Student: The target is a bacteriocin immunity protein from Companilactobacillus: MDNSKQKLLLSLLVEFEKSFSKQINESVINQKIEQLVTDSVQELSNKQYRGSLFDKRVNELIKSVNHAKNDEHLIFNDYSRRLWEQISQISQRTTSFETAYSLIDILNSKNASLRL

The starting design is a 94-residue minibinder: NNYLEIRVGKLSKKQEKEAKKPIKEIKEVIKEYGYELEEIPVKNAPPVKKSQILKVEEFNEGDNRVRLVLVEVDGKFYIYFFVNDLLVDIVRVR

How does it sit?

Tutor: Every structure and outcome here is a computed prediction, with no binding measured. The binder's first helix lies along target residues Q92 to I104, while its strands cover a neighbouring stripe that includes target T99, L103, I106, L107 and K110.

Student: The first variant changes K to I at position 21, I to T at 26, and L to R at 68. K21 grazes target Q92, I26 rests on target S96, T99 and A100, and L68 meets target L103. Is predicted binding up, down or flat?

Tutor: Far down, with no reliable pose. Putting polar or charged groups into nonpolar contacts may be responsible, but the edits can't be separated.

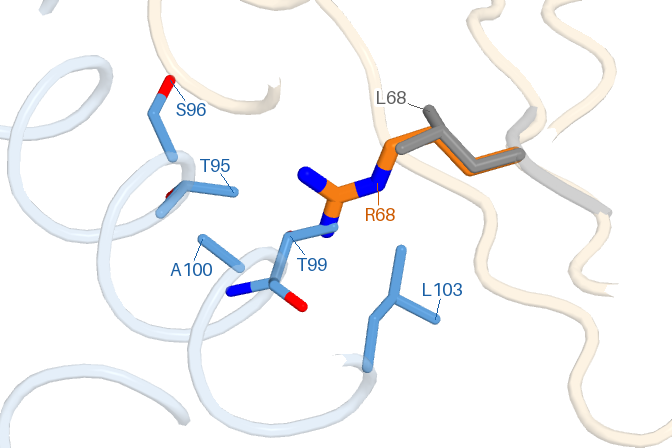
L to R at position 68, overlaid on the earlier pose near target T99 and L103, with the old side chain gray, the new orange and the target's residues blue. These views use one predicted model apiece and draw its polar contacts as dashes; a bond that most other predictions lack is treated as absent in the text.

Student: Take F to L at position 77, where the ring lies against target L107 and K110. Is this variant predicted to bind worse than the working design?

Tutor: No, it is about equivalent. Leucine only brushes those residues, and binder I79 loses target L103, so that packing seems to have some slack. F77 stays.

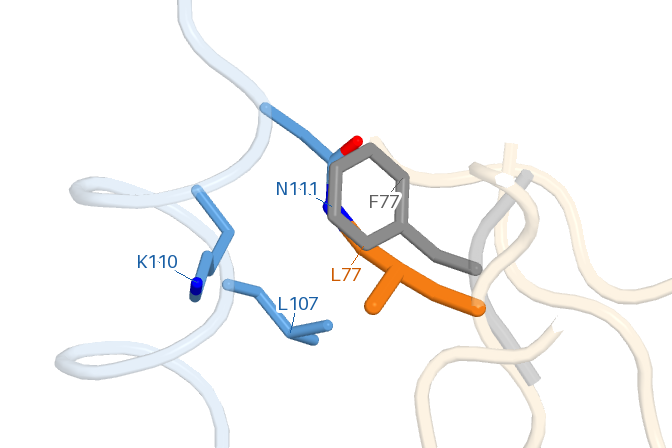
F to L at position 77, beside target L107, K110 and N111.

Student: Next come P to T at position 22, E to R at 57, and V to T at 93. P22 touches target Q92, and V93 target L107. E57 contacts target T99 and L103 and hydrogen-bonds to S102. What is the expected affinity change?

Tutor: A large decrease. No dependable pose emerges, so blaming the charge reversal at 57 is only a guess.

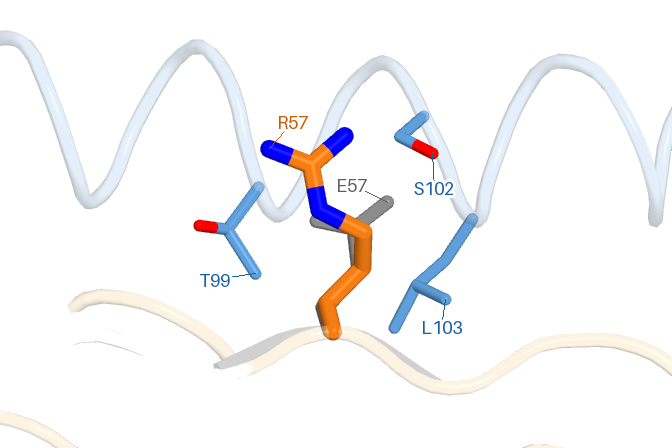
E to R at position 57, overlaid on the earlier pose near target T99, S102 and L103.

Student: Rate I to M at position 30, E to S at 57, and V to M at 93. I30 meets target I104, and the others sit as just described. Does the prediction say helps, hurts or neutral?

Tutor: Hurts. The binder can't be placed with confidence. Serine may be too short for glutamate's contacts, though either methionine could contribute.

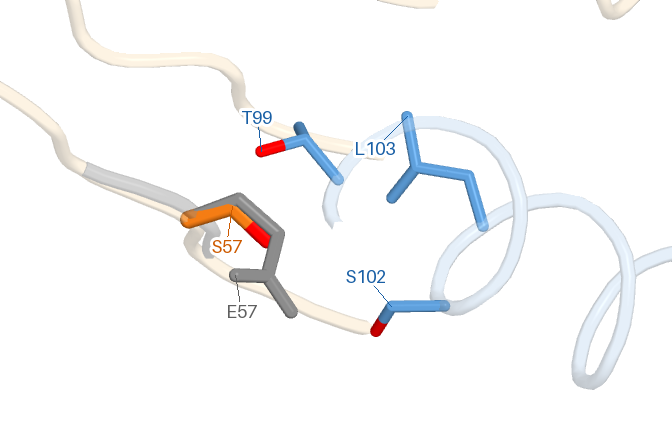
E to S at position 57, overlaid on the earlier pose near target T99, S102 and L103.

Student: I'm deciding whether to order P to N at position 22, I to A at 30, and L to I at 54. The originals touch target Q92, I104, and I106 with K110, respectively. Is modelled binding better or worse?

Tutor: Far worse, and the pose is uncertain. Alanine plausibly leaves a gap over target I104, but no contacts are available to confirm that.

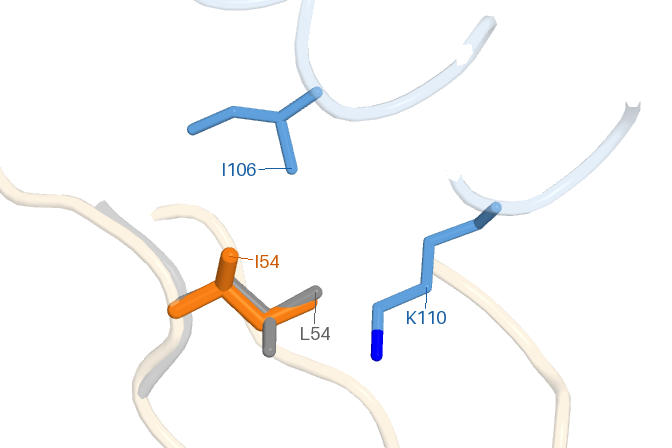
L to I at position 54, overlaid on the earlier pose near target I106 and K110.

Student: And L to Q at position 54 alone, replacing that leucine on target I106 and K110: is predicted binding up, down or flat?

Tutor: Flat. Glutamine skims both, and binder L70 loses target L107. Close packing at 54 appears dispensable. The starting sequence remains the working design.

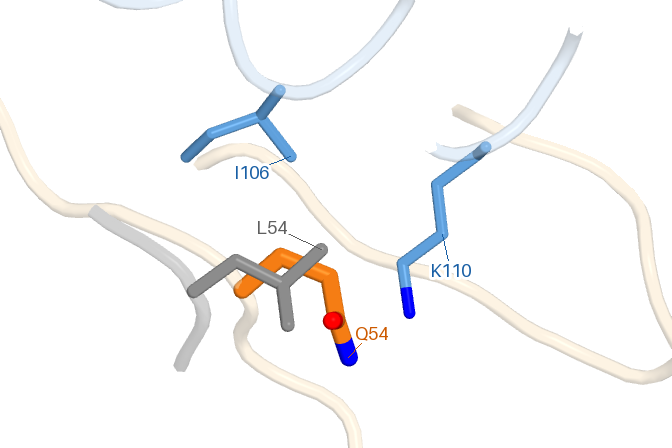
L to Q at position 54, beside target I106 and K110.

Student: N to G at position 60 replaces a residue with no lasting target contact. Is this variant predicted to bind worse?

Tutor: No, it is far better, and becomes the working design. The glycine backbone hydrogen-bonds to target N70. Binder E57 gains a salt bridge to target K63, and binder E25 settles against target S96, although binder E58 nears the like-charged target D71. Removing asparagine may let the strand fit better against this second target helix.

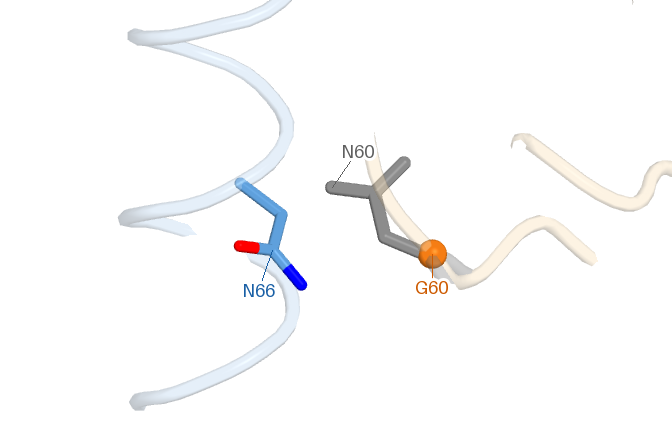
N to G at position 60 near target N66, with the old binder overlaid on the new pose.

Student: What affinity change is expected for P to D at position 22? The proline now just grazes target Q92 and S96.

Tutor: A decrease. Aspartate hydrogen-bonds to target Q92 and binder L68 gains packing, but binder E25 and E61 lose hydrogen bonds to target S96 and W84, respectively. The losses apparently outweigh the gains.

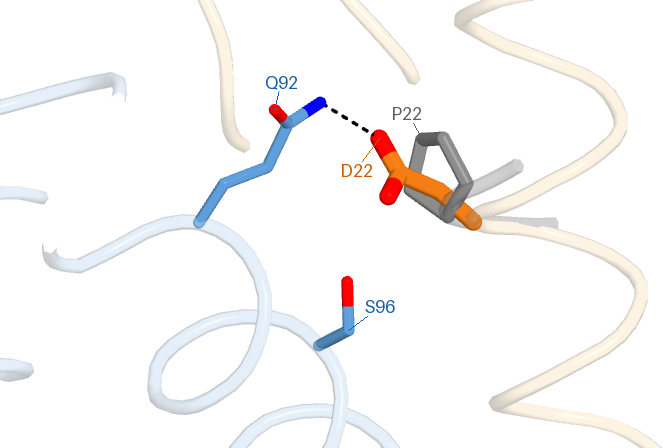
P to D at position 22, beside target Q92 and S96.

Student: Rate K to S at position 55, G to R at 60, and E to W at 72. K55 lies on target L103 and I106, G60 bonds to target N70, and E72 forms a salt bridge with target K110. Is that predicted to help, hurt or be neutral?

Tutor: It hurts greatly, and the pose shifts. Serine hardly reaches its partners, arginine finds no steady one, and tryptophan trades the salt bridge for packing against target K110 and L114. Any of these could matter.

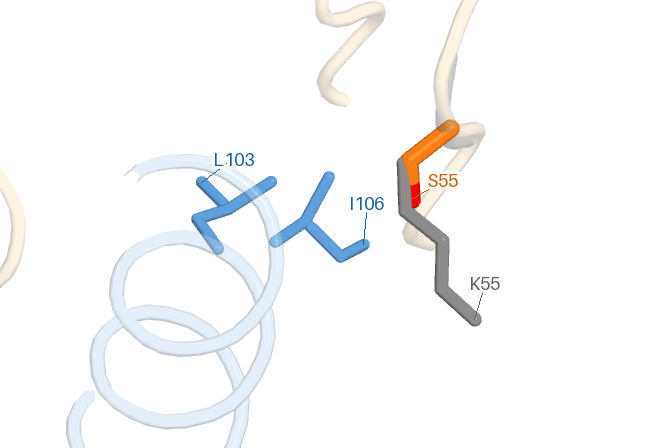
K to S at position 55 near target L103 and I106, with the old binder overlaid on the new pose.

Student: Suppose I order Y to I at position 35, R to T at 65, and V to F at 93. Y35 hydrogen-bonds to target N108 and, like V93, touches target L107. R65 contacts target N70 and pairs with D71. Should I expect better or worse binding?

Tutor: Much worse. Phenylalanine keeps the contact with target L107, but isoleucine loses the hydrogen bonds and threonine the salt bridge. Binder G60's bond also goes. Those polar links probably help anchor the binder.

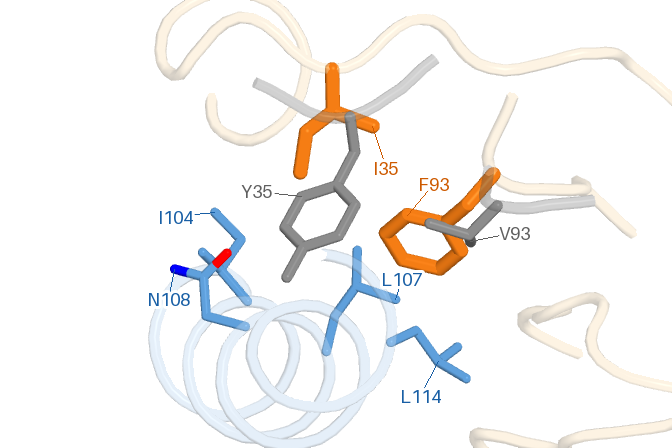
Y to I at position 35 and V to F at 93, near target I104, L107 and N108.

Student: Now V to W at position 29, I to N at 30, and L to F at 54. V29 nestles among target F97, A100 and Y101, I30 meets target I104, and L54 target I106 and K110. Is predicted binding up, down or flat?

Tutor: Sharply down. The binder moves, and none of the new residues holds a contact. Tryptophan may be too bulky, and asparagine too polar, for that nonpolar patch.

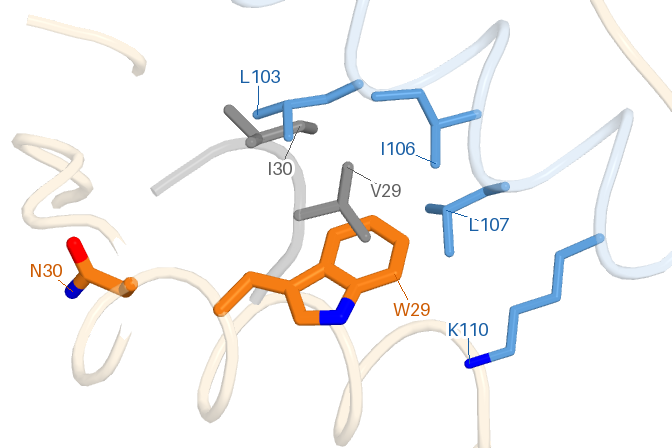
V to W at position 29 and I to N at 30, with target L103, I106 and L107 and the old binder overlaid on the new pose.

Student: R to K at position 7 changes a loop residue with no stable target contact. Is the variant predicted to bind worse?

Tutor: No, it is equivalent, and isn't kept. Lysine makes no stable contact either and preserves the charge, which probably explains it.

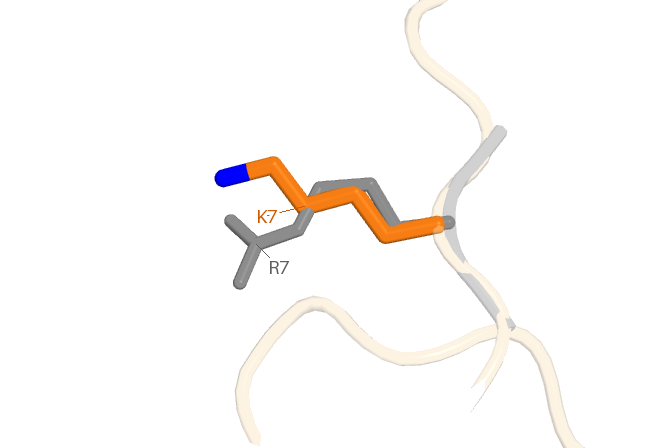
R to K at position 7, with no target residue near enough to draw.

Student: Consider Y to R at position 33, F to W at 59, and R to N at 65. Y33 covers target Y101 and I104, F59 covers target T95 and T99, and R65 pairs with target D71. What is the expected affinity change?

Tutor: A large decrease. Positions 33 and 59 keep their partners, but N65 disengages and binder E57 loses its bridge to target K63. Losing both salt bridges is a plausible cause, though the retained packing may also be poorer.

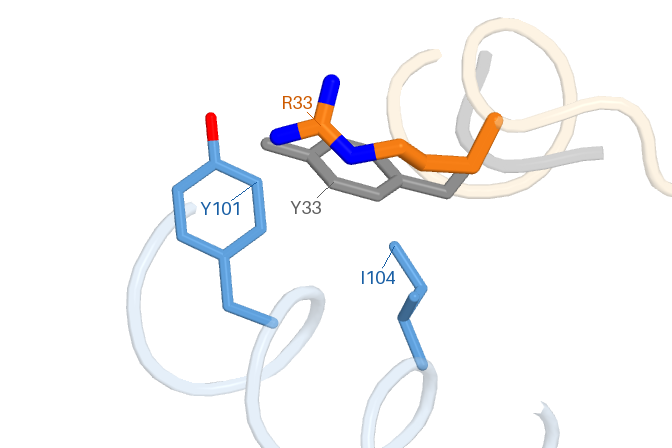
Y to R at position 33, beside target Y101 and I104.

Student: Rate Q to K at position 15, G to N at 60, and R to K at 65. Q15 has no steady partner, G60 bonds to target N70, and R65 meets target N70 and D71. Helps, hurts or neutral in the prediction?

Tutor: Hurts badly. Asparagine rests on target N66 without the backbone bond, and neither lysine engages. Undoing the glycine edit probably contributes, and positive charge alone at 65 doesn't preserve the bridge here.

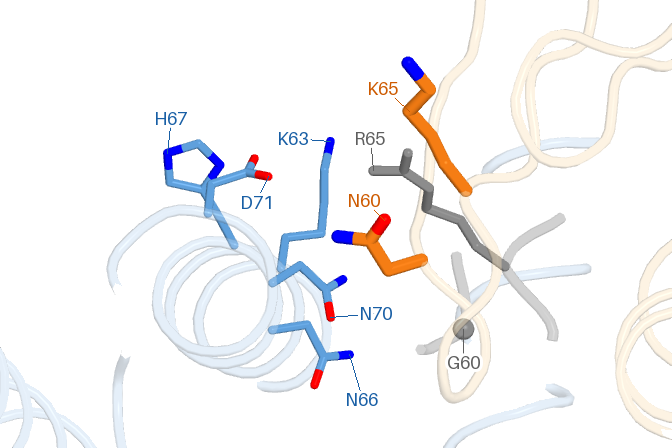
G to N at position 60 and R to K at 65, near target N66, N70 and D71.

Student: I'm weighing an order for I to L at position 26, V to I at 29, and R to Q at 65. I26 sits on target S96, T99 and A100, V29 on target F97, A100 and Y101, and R65 bridges to target D71. Is modelled binding better or worse?

Tutor: Far worse. Leucine keeps the same partners, while isoleucine exchanges target Y101 for R93 and S96. Glutamine holds no contact, and binder G60 loses its bond. Suspicion again falls on 65, though it is never edited alone.

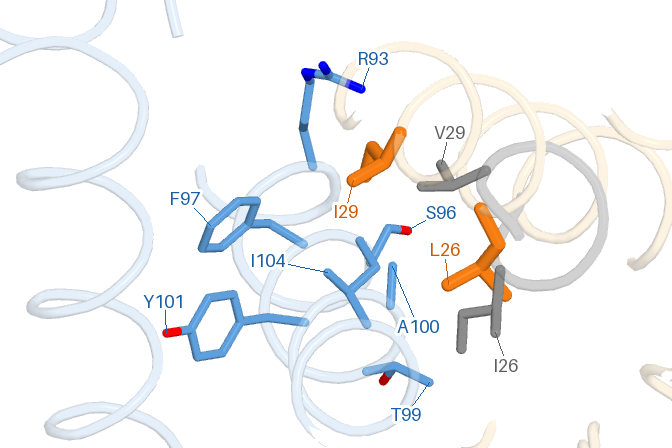
V to I at position 29 and I to L at 26, near target S96, F97 and A100.

Student: Take G to H at position 60, V to L at 66, and F to H at 77. G60 bonds to target N70, V66 has no steady target contact, and F77 lies on target L107 and K110. Is predicted binding up, down or flat?

Tutor: Up, and all three edits join the working design. H60 lies against target N66, H67 and N70, H77 keeps phenylalanine's partners, and L66 stays unengaged. Binder K21 and L68 gain packing, while binder E61 and G62 lose polar links. Histidine's broader contact at 60 may compensate for the lost backbone bond, but no single edit can take the credit.

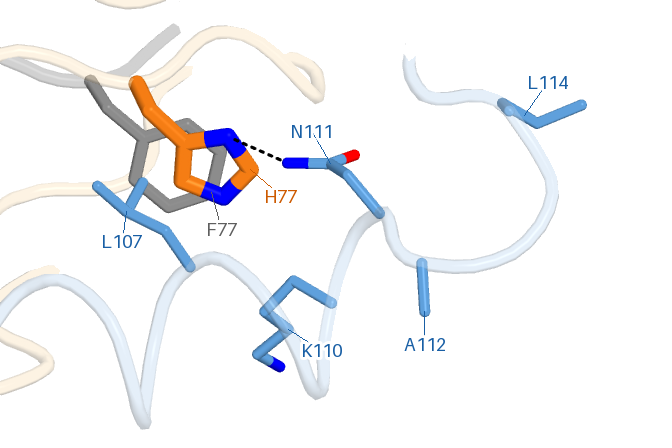
F to H at position 77, near target L107, K110 and N111.

Student: Which design is best overall?

Tutor: That one, predicted to bind far better than the start, with H60, L66 and H77: NNYLEIRVGKLSKKQEKEAKKPIKEIKEVIKEYGYELEEIPVKNAPPVKKSQILKVEEFHEGDNRLRLVLVEVDGKHYIYFFVNDLLVDIVRVR

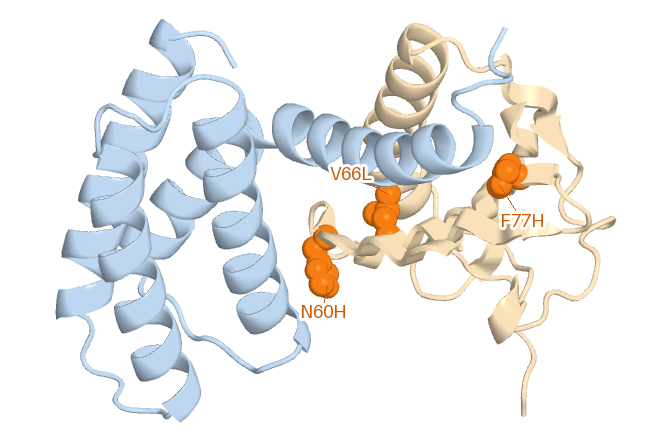
The whole final complex, with the target pale blue, the binder pale orange and side chains that differ from the start as orange spheres.

Student: So what does this target want from a binder?

Tutor: The predictions favor nonpolar packing along target T95 to L107, from binder I26, V29, I30, Y33, F59, L68 and L70. Around it they favor polar anchors: binder E25 to target S96, Y35 to target N108, E57 to target K63 and S102, R65 to target D71, and E72 to target K110.

The clearest gain is at binder position 60, where glycine beats asparagine and histidine works in combination. Position 54 tolerates glutamine, and 77 leucine or, with other edits, histidine. The predictions disfavor aspartate at 22. They also argue against replacing R65 or E57, putting polar residues at 26 or 30, or adding bulk at 29, though those warnings rest on combined edits.